Student: The target is UPF0250 protein HCH_05838 from Hahella chejuensis: MTDSQKEAPKIEFPCDYPLKVIGVAGPDFQEVVATIVRAHAPEFDASSIDALDSRNGKYLSLRFSIQAQSEEHIRRLFLDLKAHSAVQMVL

The starting nanobody, numbered sequentially along its chain, is: QLQLVETGGGLVKPGGSLRLSCVVSGFTIYPYALAWVRQAPGKELEWVSSINEYFGFTYYEDSVKGRFTISTDNAKNTLYLQMSSLKPEDTAVYYCARDSQRDDGYDYWGQGTQVTVSS

This is the structural model for those sequences.
Amino acid sequence: MTDSQKEAPKIEFPCDYPLKVIGVAGPDFQEVVATIVRAHAPEFDASSIDALDSRNGKYLSLRFSIQAQSEEHIRRLFLDLKAHSAVQMVL
Amino acid sequence: QLQLVETGGGLVKPGGSLRLSCVVSGFTIYPYALAWVRQAPGKELEWVSSINEYFGFTYYEDSVKGRFTISTDNAKNTLYLQMSSLKPEDTAVYYCARDSQRDDGYDYWGQGTQVTVSS
């Protein structure tokens, strides 16, 4: 019939979950993020991070994925990332 | 098929309030973040606020913290920006946008809605 608006899907676990972490550009920022991510996802390969300067080089944006096991797994990672002073946003 | 449409802009006096709406059609929310971005006359685009729709985390640019609230209504597939204590500096075209999974930008944008804060 007519296309309906899509409902919000449930996330099926385990899955590859994409994250974007934005923070103040600095020499250690990527390794700080990788260290936090490895604590939550030991299989995480830090070389898989795609990094890009944002806002005229003031910020660094890191894109990567983890093998997420549950909503709580993702939530704990988000909270730990957000708690770090260099991290501005986790998306 | 994917569409974002903003409404709710207008002329308001300093100290006033407005609620912007962005009706979203044609996409699943997982794993996307949504944002409000504004552009004042003659200025670059300025990020205002973002929400991680699935987990409900919210973020605000410092100058709007405490005055603006981002939210969603999943039943209406709508993103909101409640603006309070408006200042002339908030005058801009406001856009809703979807954060891109493929790069550091936004892959879909609304047409924008004008907010003018003036005596």

Tutor: Each structure and effect here comes from a computed prediction of the interface, not from measurement.

Student: In the first round, is binding impaired by the replacements Y30I and F55L?

Tutor: No, it's predicted to be preserved, and the starting design stays the baseline. In CDR1, Y30 rests on target P9, which I30 only grazes. In CDR2, F55 lies against target Y17, E71 and I74; L55 keeps I74, adds F78 and hydrogen-bonds to R75 through its backbone. Binder Y54 loses its hydrogen bonds, so gains and losses may cancel.

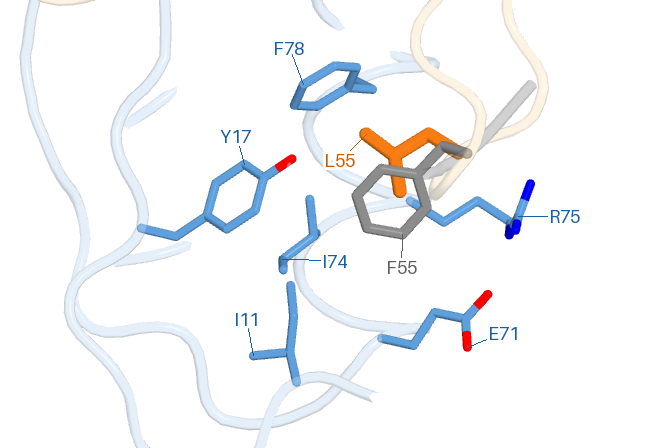
F55L near target Y17, I74 and F78, with the old side chain gray, the new one orange and target residues blue. Here and below, any dashes link polar atoms that lie close in one sampled model; only those that persist from model to model count as bonds in the text.

Student: True or false: the Y54R, S100D, D103S variant would outperform the baseline.

Tutor: False, the two are predicted to tie, so the baseline stands. R54 trades tyrosine's hydrogen bonds to target I11 and E71 for a salt bridge with E71. In CDR3, positions 100 and 103 still bond to target K20 through their backbones, which may explain why these side chains are tolerated.

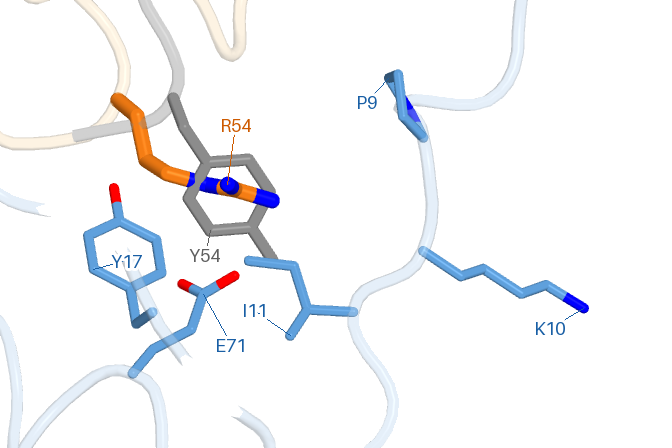
Y54R beside target I11, Y17 and E71.

Student: Statement: P31S, Q101I and R102Y would impair recognition. True?

Tutor: Not true; predicted recognition stays steady, and none is kept. Binder position 31 remains peripheral. I101 settles against target P18, which glutamine only brushed, and Y102 retains the backbone bond to target R63. Binder A33, meanwhile, loses target L91.

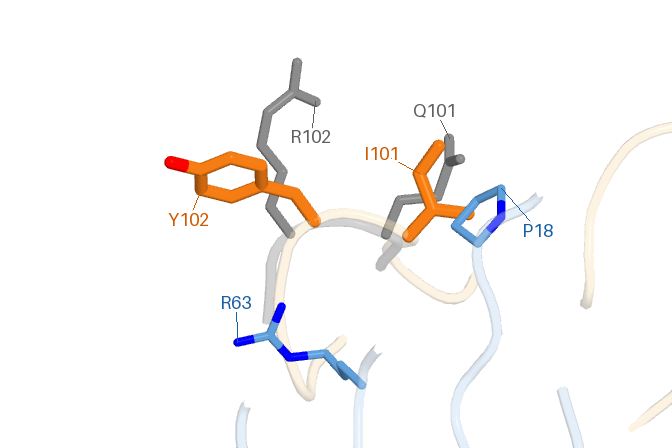
Q101I and R102Y with target P18 and R63.

Student: Is binding impaired by Y30V, P31L and F55Y?

Tutor: Yes, slightly, in the prediction, so they are dropped. V30 still meets target P9, L31 reaches target I11, and Y55 hydrogen-bonds to target Y17. However, binder Y54 and R102 lose their bonds to target I11 and R63, and binder Y59 leaves target K82. Those losses may outweigh the additions.

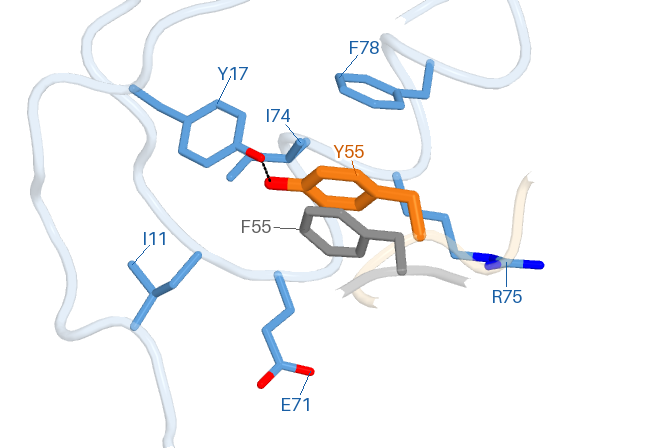
F55Y among target Y17, I74, R75 and F78.

Student: True or false: D99E, D103W and D104W would outperform the baseline.

Tutor: False, the variant is predicted to underperform and is discarded. In the baseline, D99 forms a salt bridge with target K20, the D103 backbone bonds to that lysine, and D104 contacts target L52 and S61. The variant cannot be placed reliably, so its contacts are unknown. Swapping small acids for bulky tryptophans beside a lysine could be costly, but no replacement is isolated.

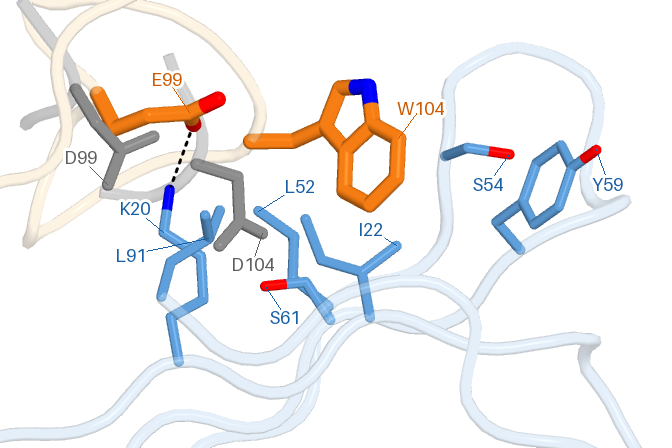
D104W and D99E with target K20, L52 and S61.

Student: Statement: N52V, Y54R and F55L would impair recognition. True?

Tutor: Not true; predicted recognition improves slightly, making this the new baseline. Polar N52 hardly reaches the target, whereas V52 sits against its hydrophobic L91. R54 replaces a hydrogen bond to target E71 with a salt bridge, and L55 shifts from target Y17 and E71 toward R75 and F78. Y54R and F55L each appeared in earlier ties, which hints at the valine or the combination without settling which.

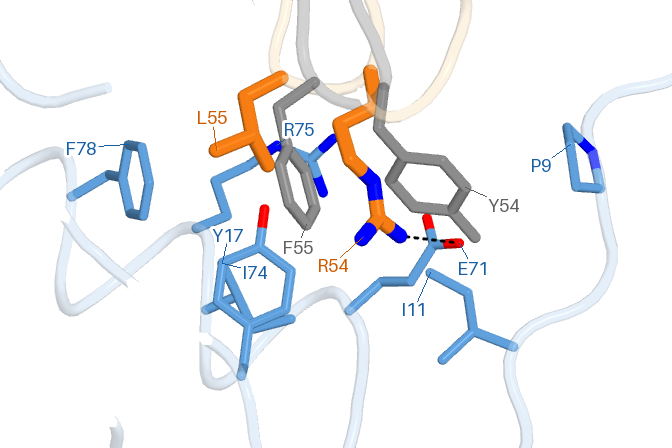
Y54R and F55L with target Y17, E71, I74 and F78.

Student: Is binding impaired by A33P, L34M and S100D?

Tutor: Yes, predicted binding is impaired, and the baseline holds. P33 touches target L91 as alanine did, binder position 34 has no lasting contact either way, and D100 keeps the backbone bond to target K20. The cost may be indirect: binder R54 loses its salt bridge, and binder V52 and T28 part from target L91 and P9.

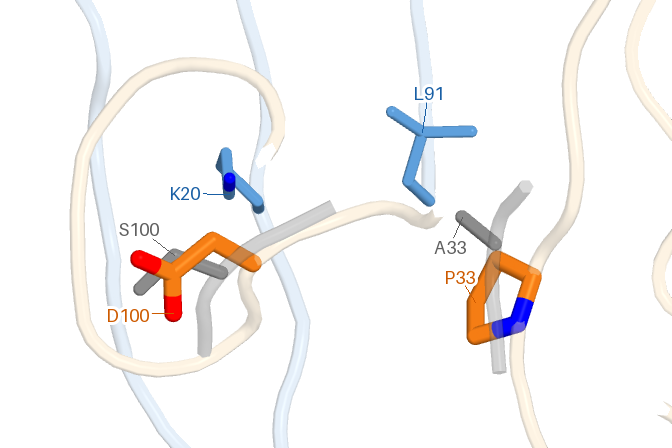
A33P and S100D with target K20 and L91.

Student: True or false: A33Q, F57L and D99V would beat the baseline.

Tutor: False, they are predicted to fall far short and are rejected. Baseline A33 touches target L91, F57 covers F78, L79 and K82 on the target helix, and D99 pairs with target K20. No dependable arrangement emerges for the variant. Crowding at 33, a missing ring at 57 or lost charge at 99 could contribute.

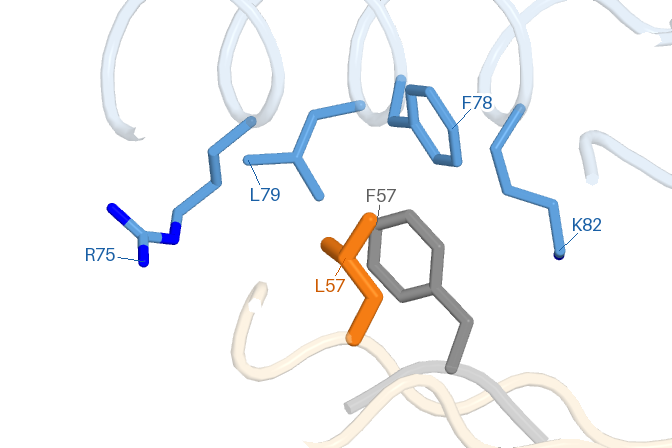
F57L near target F78, L79 and K82.

Student: Statement: T28A, Y30I and D103T would impair recognition. True?

Tutor: Not true; modelled recognition holds steady, and the baseline is unchanged. A28 still meets target P9, I30 still meets target A8 and P9, and T103 keeps the backbone bond to target K20. These contacts appear to demand little of the particular side chain.

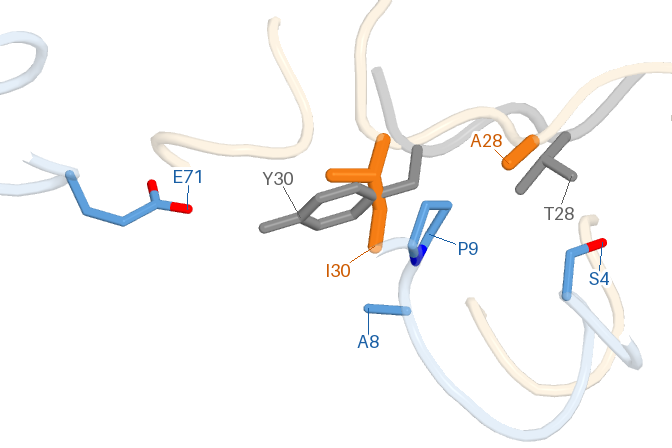
Y30I and T28A beside target A8 and P9.

Student: Is binding impaired by F57Y, Y59N and D103F?

Tutor: Yes, severely, by prediction, so none carries forward. Baseline F57 lies on the target helix, while Y59 spans target K82, M89 and L91 and bonds to the V90 backbone. D103 bonds to target K20. The variant's placement is too uncertain to interpret, but adding a hydroxyl at 57 and removing the ring at 59 could suit that largely hydrophobic surface poorly. F103 may share the blame.

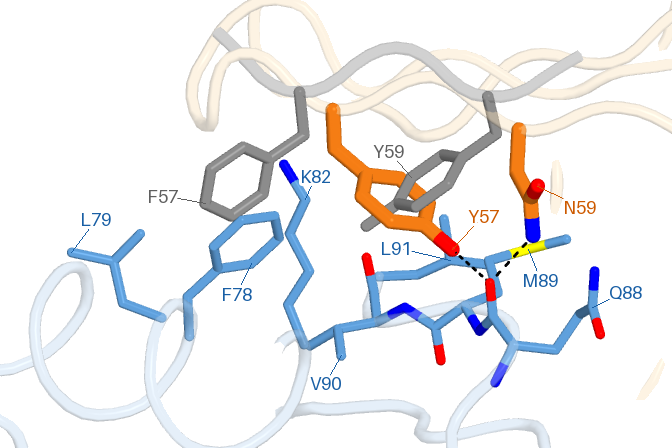
F57Y and Y59N with target F78, K82, M89 and V90.

Student: True or false: Y30I, A33P and D99P would outperform the baseline.

Tutor: False, a tie is predicted, and the baseline remains. I30 keeps target A8 but not P9, and P33 keeps target L91. P99 gives up the salt bridge with target K20 and leans on L91 instead. That bridge therefore seems dispensable here, and proline at 33 need not always bring a decline.

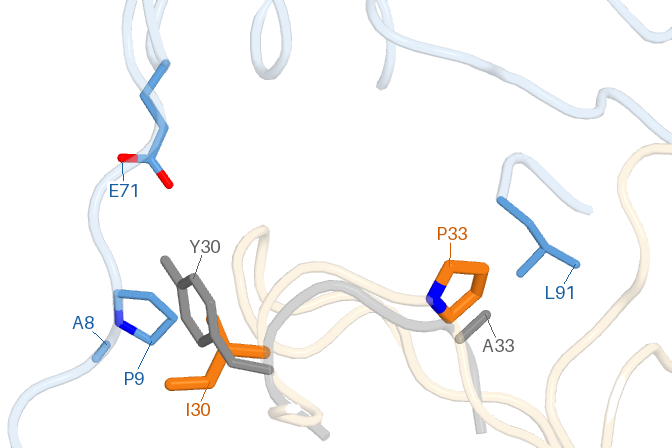
Y30I and A33P with target A8, P9 and L91.

Student: Statement: L55V and R102D would impair recognition. True?

Tutor: Not true; predicted recognition improves, and both enter the baseline. The smaller V55 keeps target F78 while releasing I74 and R75. D102 retains the backbone bond to target R63, and binder D104 gains a salt bridge with that arginine. Removing a nearby positive charge may encourage the pairing, though either replacement could drive the gain.

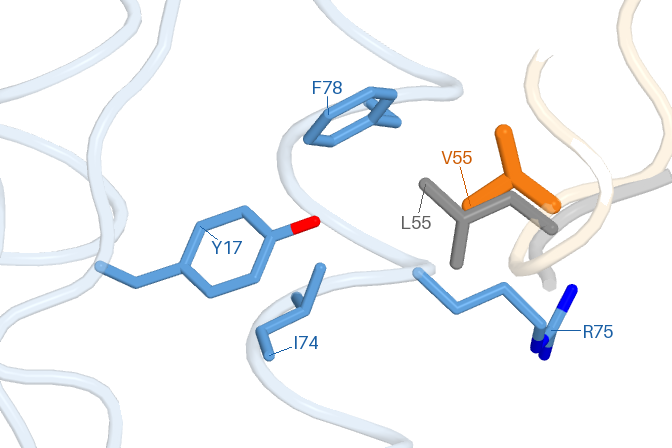
L55V among target I74, R75 and F78.

Student: Is binding impaired by T28A, P31G and D102R?

Tutor: Not at all; it's predicted to be enhanced, and this becomes the baseline. T28 only skimmed target P9, whereas A28 rests on target A8. G31 loses proline's faint contact with target Y17. The restored R102 lacks the backbone bond to target R63, yet binder D104 keeps its bridge, so that pairing doesn't require an acid at 102. These contacts don't readily explain the gain; glycine may let CDR1 settle differently.

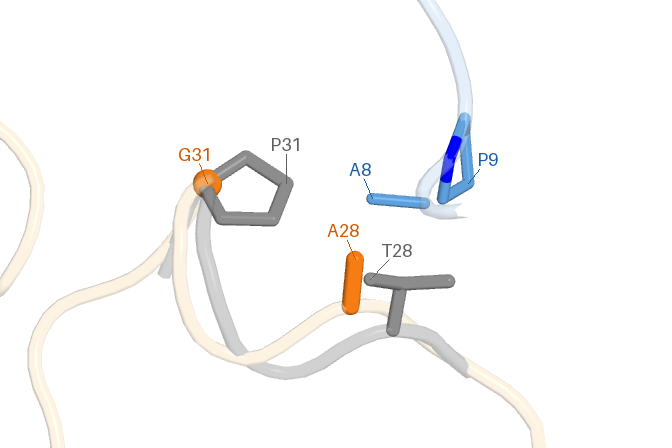
T28A and P31G with target A8 and P9.

Student: True or false: Y30H, Y59Q and R102E would outdo the baseline.

Tutor: False, they are expected to underperform and are left out. Baseline Y30 now hydrogen-bonds to target E71, whereas H30 lies against target I11. Q59 keeps the bond to target V90 but loses L91, and E102 remains marginal. Binder R54 also loses its bonds to target Y17 and E71, so both polar pairing and hydrophobic coverage may suffer.

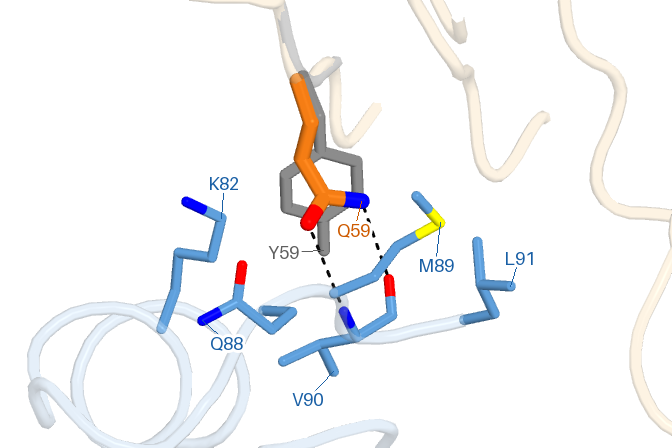
Y59Q near target K82, M89, V90 and L91, with the old binder laid onto the new pose.

Student: Statement: Y30K, V52L and Q101E would impair recognition. True?

Tutor: True, predicted recognition is greatly impaired, so the baseline stays. K30 loses tyrosine's hold on target E71 despite its complementary charge, and E101 loses target P18. L52 still touches target F78 and L91, but binder Y59 leaves L91 and binder V55 leaves target R75. Leucine may crowd its neighbors, though its share can't be separated.

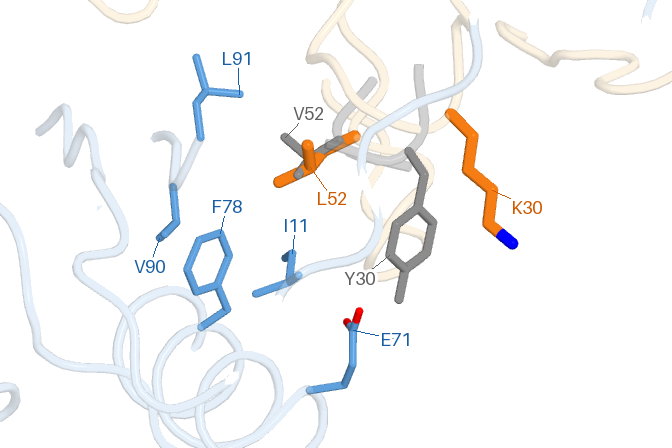
V52L and Y30K with target E71, F78 and L91.

Student: Which design is best overall?

Tutor: The one carrying T28A, P31G, N52V, Y54R and F55V relative to the start. Its predicted binding is far better, with moderate confidence in the modelled interface: QLQLVETGGGLVKPGGSLRLSCVVSGFAIYGYALAWVRQAPGKELEWVSSIVERVGFTYYEDSVKGRFTISTDNAKNTLYLQMSSLKPEDTAVYYCARDSQRDDGYDYWGQGTQVTVSS

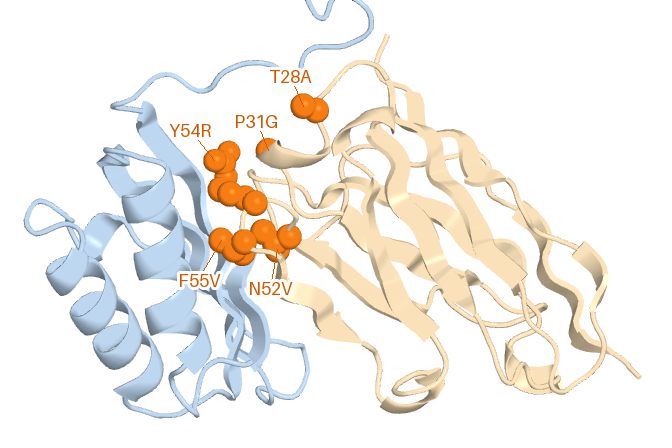
The whole final complex, with the target pale blue, the binder pale orange and side chains that differ from the start as orange spheres.

Student: What does this target want from a binder?

Tutor: The predictions favor a hydrophobic CDR2 over target F78, L79, M89 and L91, with compact valines at 52 and 55 and aromatic F57 and Y59. They favor binder R54 and Y30 partnering target E71, alongside small residues at 28 and 31. In CDR3, they favor D104 pairing with target R63, while the backbones at 100 and 103 hold target K20 and allow some side-chain variety.

They disfavor variants that remove the rings at binder 57 or 59, put bulky aromatics at 103 or 104, or combine a larger residue at 52 with charges at 30 and 101. Because replacements always come in groups, each of these preferences remains an inference.